The target is a DUF721 domain-containing protein from the Patescibacteria group.

Target sequence: MSWTSISWVIPKKIKQFGIERLFQFSDLKNEWDAILAKTAGDKFKNKSKPINLKNEVLVVDCLNSVWANELRLREIRILEEIKNKNSQLKINKISFIS

Starting minibinder: SKLADIVILAIAVIRYLRNKYGVDDPKSRRVRRQLRRLIRRIERNPDESLARRYKREIRRIIRQMGNPPPFEIVLRLLQ

This is the structural model for those sequences.
Amino acid sequence: MSWTSISWVIPKKIKQFGIERLFQFSDLKNEWDAILAKTAGDKFKNKSKPINLKNEVLVVDCLNSVWANELRLREIRILEEIKNKNSQLKINKISFIS
Amino acid sequence: SKLADIVILAIAVIRYLRNKYGVDDPKSRRVRRQLRRLIRRIERNPDESLARRYKREIRRIIRQMGNPPPFEIVLRLLQ
């Protein structure tokens, strides 16, 4: 069996997908305040940050419940802008926590 | 194996660069070409004792793109 045998290919693809998701999430974290500035306004800078992405749900840690509630009202616009800037990320919901 | 992980990482970086900057971006194309040459060298002579040298070479190659956000992740994965 060559170095690229079937038994090696399956674990390789799993590791590769995991790494690519980390790259995409890293880009999203770096762009987060810019996305909020465009969709919700400059007042949201440094009031929240993405902390996890699992099961197509983006988890966003918010400074307090007031900021979390304000962002929830704007979830659809935020999701649209995430898709525009990060078309390879599959996110269908944002969980704003405080 | 250490070499298999290095090849997997190099492939992931190639795909990230193609998706982020497009197929025809000159700098991205140059970096992707260098990574593909490195992969071919590893596959022709898979010597695990050279793993640290290959990791250093990937670091040098990707720094040509500056400091894109995934850079710290790549360095950690090369540990």

Every structure here is a prediction, and every binding outcome is computed rather than measured.

Round 1 changes A to L at position 12, in the binder's helix 1, and computed binding goes down. A12 rests against target I19, whereas the leucine variant has no reliably predicted pose. The spot may be too tight for a larger side chain. The starting design remains the template.

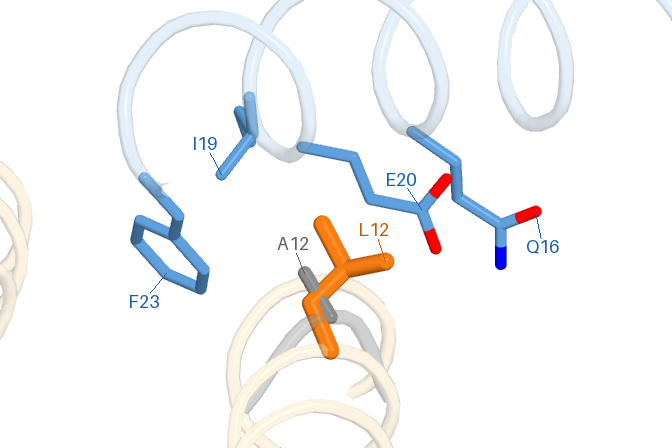
A to L at position 12 near target Q16, I19, E20 and F23, with the old side chain gray, the new one orange and target residues blue. The close-ups each come from a single predicted structure, whose polar contacts are dashed; the text follows the consensus of the predictions, so the two can differ.

Round 2, P to M at position 70 in helix 4, ranks far higher. Both residues lie against target F23, but the longer, flexible methionine may fit the aromatic ring better. This variant becomes the template.

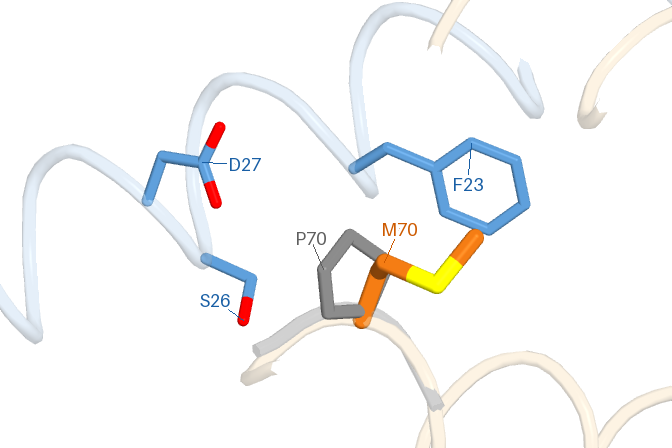
P to M at position 70, with target F23, S26 and D27.

Round 3 combines I to D at position 11, V to S at 13, R to T at 15 and L to Q at 77, and is predicted to improve binding. In helix 1, D11 keeps the contact with target Q16 and adds a salt bridge to target K12, S13 only grazes target F23, and T15 touches target E20 without arginine's salt bridge. In helix 4, Q77 still meets target I19. Salt bridges from binder D5 to target K15 and binder K20 to target E31 disappear. The new charge pair may outweigh these losses, though this round cannot separate the changes. All four carry forward.

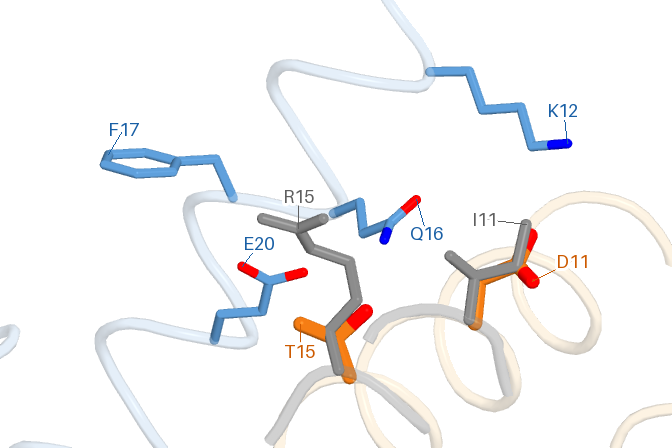
R to T at position 15 and I to D at position 11, with target K12, Q16, F17 and E20.

Round 4 changes D back to I at position 11 and scores far below the template. Isoleucine cannot pair with target K12, and the complex is no longer placed with confidence. Earlier designs did dock with I11, so the aspartate seems especially important alongside the other round 3 changes. D11 stays.

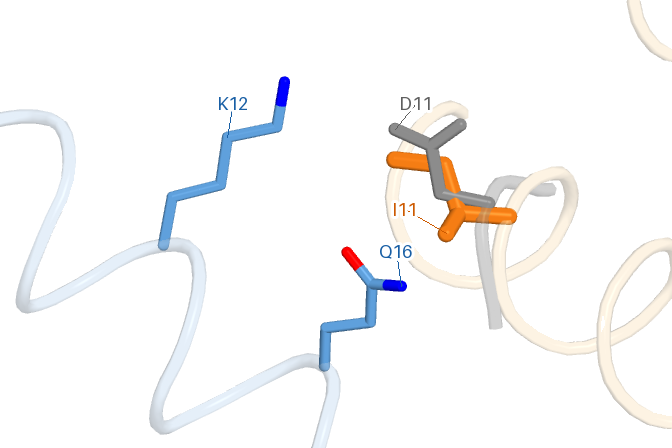
D to I at position 11, with target K12 and Q16.

Round 5 tries A to E at position 12, E to D at 43, I to M at 73 and Q to M at 77. Computed binding drops sharply. In the template, A12 and Q77 touch target I19, I73 meets target L22, F23 and S26, and E43 in helix 2 has no stable partner. The variant has no dependable pose, so a charged group crowding target I19 is only one possible cause.

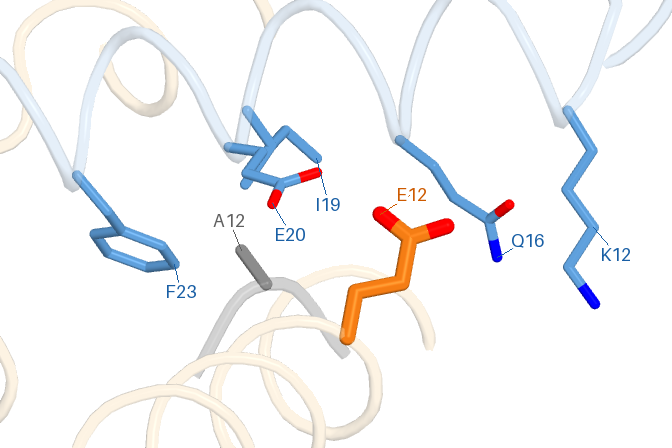
A to E at position 12, with target K12, Q16, I19, E20 and F23.

Round 6 pairs A to E at position 4 with A to I at position 12, and ranks far lower. These alanines sit against target W8 and I19 respectively, and replacing them leaves the docking uncertain. Extra bulk at position 12 would fit round 1, but the glutamate may contribute too.

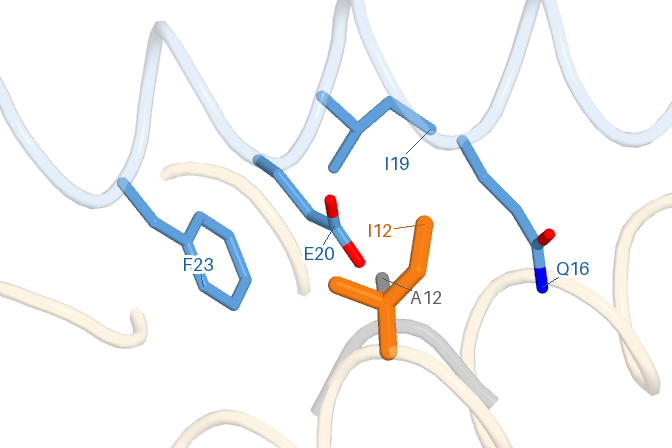
A to I at position 12, with target Q16, I19, E20 and F23.

In round 7, A to K at position 12 and P to M at position 69 are predicted to impair binding severely. The template's P69, in helix 4, touches target S26 and N30 and makes a backbone hydrogen bond to that serine. No trustworthy pose emerges for the variant. Lysine may be too long to fit beside target I19, although its effect is not isolated.

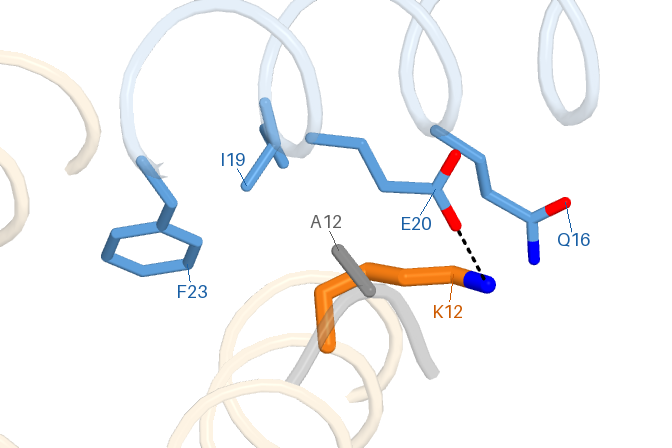
A to K at position 12, with target Q16, I19, E20 and F23.

Round 8 changes Q to L at position 77, and computed binding holds about level. Either side chain rests on target I19. Binder T15 gains a hydrogen bond to target Q16, while binder A4 loses contact with target W8. The round 3 design is still the template.

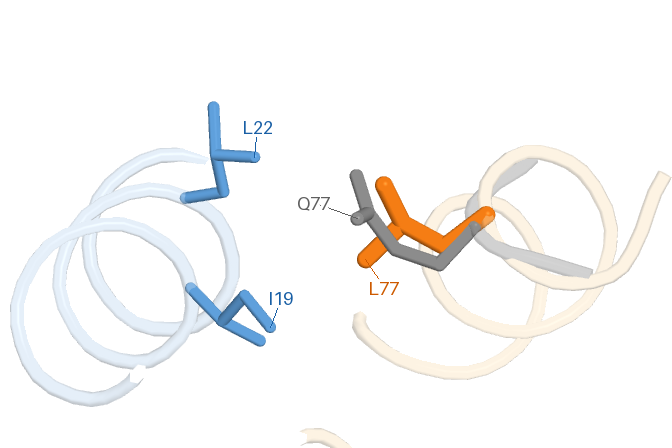
Q to L at position 77, with target I19 and L22.

Round 9 brings D to G at position 5, A to H at 12, Y to R at 16 and N to Q at 19, all in helix 1, and falls far below the template. Beforehand, Y16 lies against target F23 and hydrogen-bonds to target D27, N19 hydrogen-bonds to target Q88, and D5 just brushes target K15. The variant cannot be placed reliably. Losing the tyrosine ring, crowding position 12 and loosening the helix with glycine are all plausible causes.

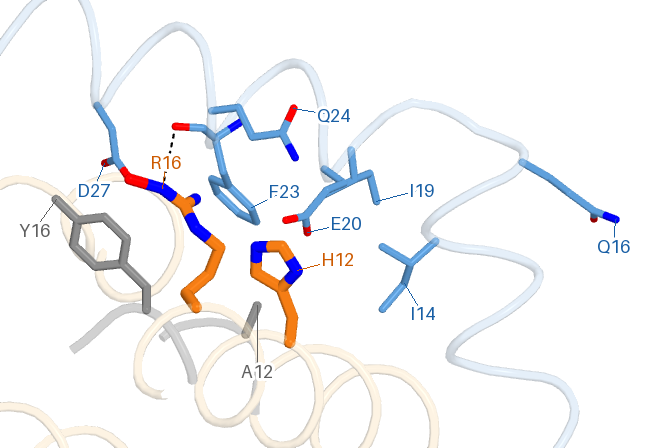
A to H at position 12 and Y to R at position 16, with target residues including I19, F23 and D27.

Round 10 makes L to R at position 9, D to N at 11, K to R at 20 and I to T at 73, and computed binding goes down steeply. The template uses L9 and I73 to cover target I19, L22 and F23, while D11 and K20 pair with target K12 and D27. The variant lacks a convincing pose. Making two hydrophobic contacts polar and neutralizing position 11 could each hurt, so this says little about arginine at 20, which keeps the charge.

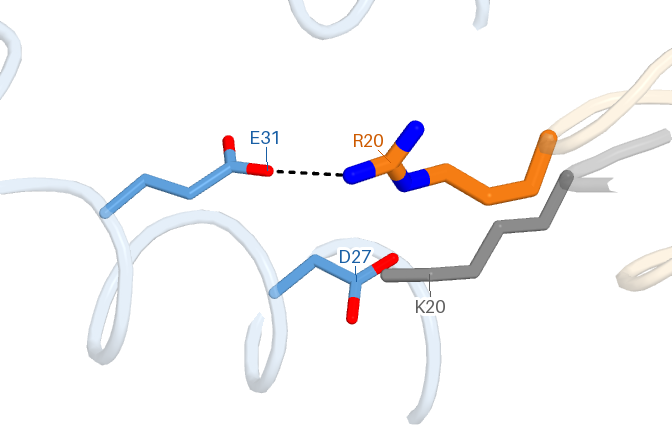
K to R at position 20, with target D27 and E31.

Round 11 tests V to Q at position 7, S to W at 13, P to Y at 69 and M to Y at 70, and ranks lower. Q7 gives up valine's marginal contact with target K12, W13 packs against target F23, and Y69 meets target S26, K29 and N30 without the backbone hydrogen bond. Y70 trades target F23 for S26 and D27, hydrogen-bonding to the latter. Elsewhere, binder L9 and A12 reach target F23 and binder D5 pairs with target K15, but binder T15 and V74 lose target E20 and F23 respectively. The large rings may shift the binder into a poorer fit despite the added contacts.

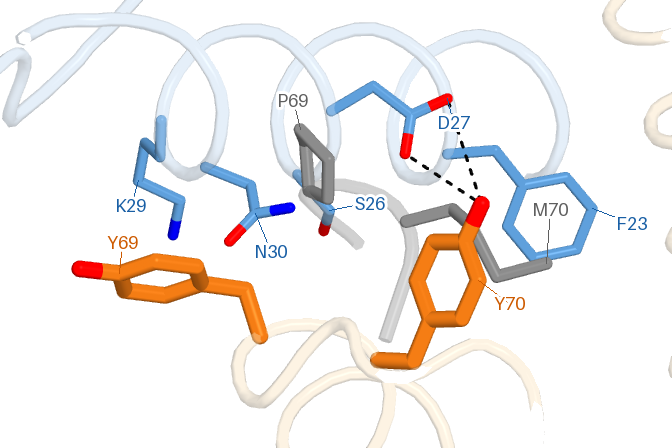
P to Y at position 69 and M to Y at position 70, with target F23, S26, D27, K29 and N30.

Round 12 joins P to G at position 69 with Q to L at position 77, and computed binding goes up. G69 only skims target S26, while L77 now covers target L22 as well as I19. Binder A12 and K20 add packing against target Q16 and D27 respectively, and binder A4 leaves target W8. Since leucine alone makes little difference in round 8, glycine appears to matter, perhaps by letting helix 4 settle differently. Both changes enter the template.

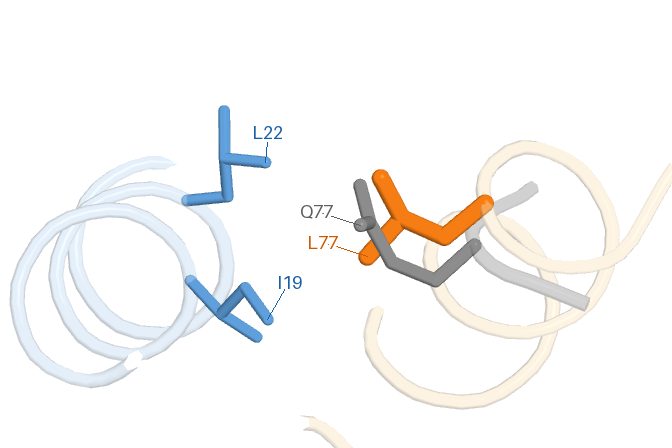
Q to L at position 77, with target I19 and L22.

Round 13, K to D at position 20 in helix 1, is predicted to impair binding greatly. Lysine forms a salt bridge with target D27, and with aspartate no credible pose remains. Repulsion between two negative charges is the likely reason.

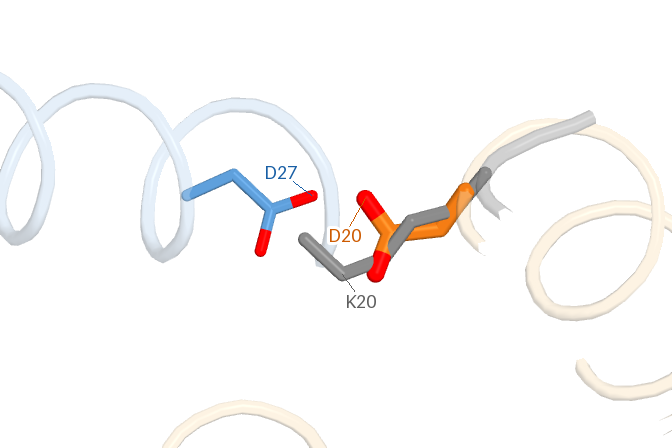
K to D at position 20, with target D27.

Round 14 changes T to R at position 15 and roughly ties with the template. Arginine keeps the contact with target E20 and adds a salt bridge, whose benefit may be offset by the cost of desolvating and ordering a long side chain. T15 stays.

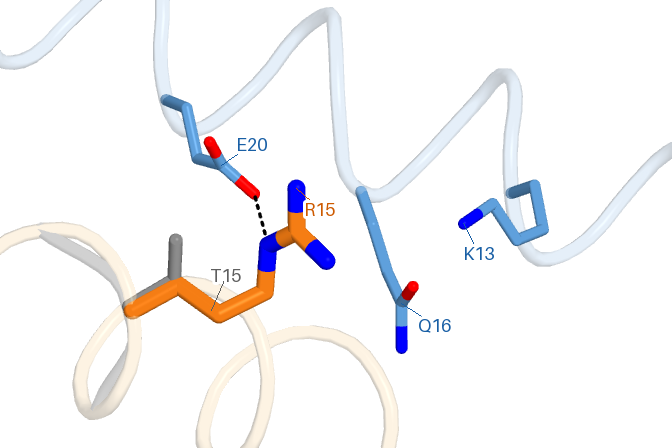
T to R at position 15, with target K13, Q16 and E20.

Round 15 introduces I to E at position 8, N to R at 19, I to V at 62 and P to K at 68, and ranks much lower. In helix 1, I8 spans target K12, K15 and Q16, but E8 keeps only K15. R19 swaps a faint contact with target Q88 for a salt bridge to target E20. Binder positions 62 and 68 make no lasting contact before or after. Lost packing at position 8 is a reasonable suspect, though it is not tested alone.

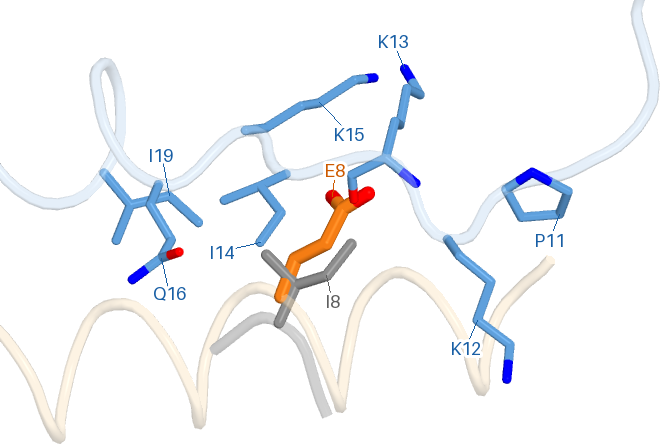
I to E at position 8, with target residues including K12, K15 and Q16.

Round 16 combines A to Q at position 12 with N to D at position 67, and scores far below the template. Glutamine still touches target Q16 and I19, but binder T15 loses target E20. Position 67, in a binder loop, has no steady partner either way. The larger residue may nudge helix 1 away, but the contacts hardly explain so large a drop.

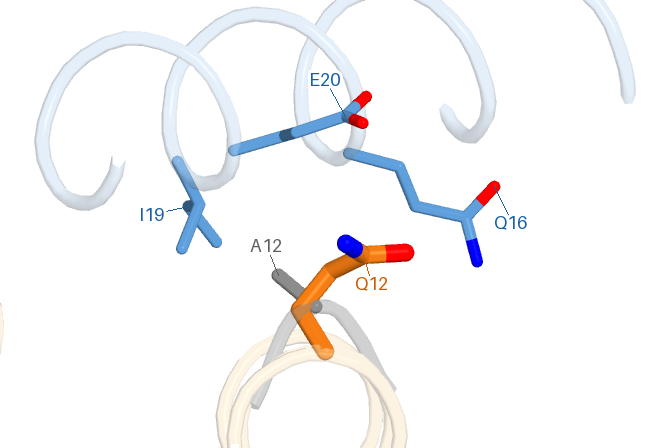
A to Q at position 12, with target Q16, I19 and E20.

The best design overall is the round 12 template, which ranks far above the start and has a confidently predicted interface. It carries D11, S13, T15, G69 and M70, with leucine restored at position 77.

Final sequence: SKLADIVILADASITYLRNKYGVDDPKSRRVRRQLRRLIRRIERNPDESLARRYKREIRRIIRQMGNPGMFEIVLRLLQ

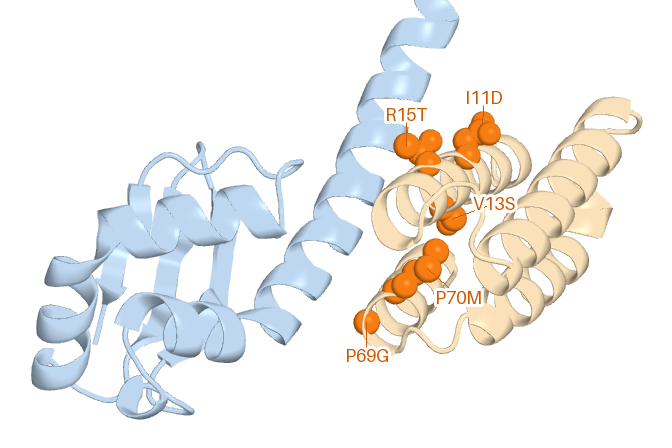
The whole final complex, with the target pale blue, the binder pale orange and side chains that differ from the start as orange spheres.

The predictions favor a binder that covers target I19, L22 and F23 with hydrophobic side chains: L9 from helix 1, and M70, I73, V74 and L77 from helix 4. Methionine at 70 gives the clearest single gain. Along helix 1, the preferred design has I8 spanning target K12, K15 and Q16, a small alanine at 12, and Y16 bridging target F23 and D27. Two charges have direct support, aspartate at 11 near target K12 and lysine at 20 facing target D27. Position 15 accepts threonine or arginine, and glycine at 69 does well with leucine at 77.

The predictions argue against isoleucine at 11 in this background, an acid at 20, and larger residues at 12, where every replacement tried ranks lower, although only leucine is tested alone. Polar residues at 8, 9 and 73 and aromatic rings at 13, 69 and 70 also look unfavorable, on the weaker evidence of combined changes.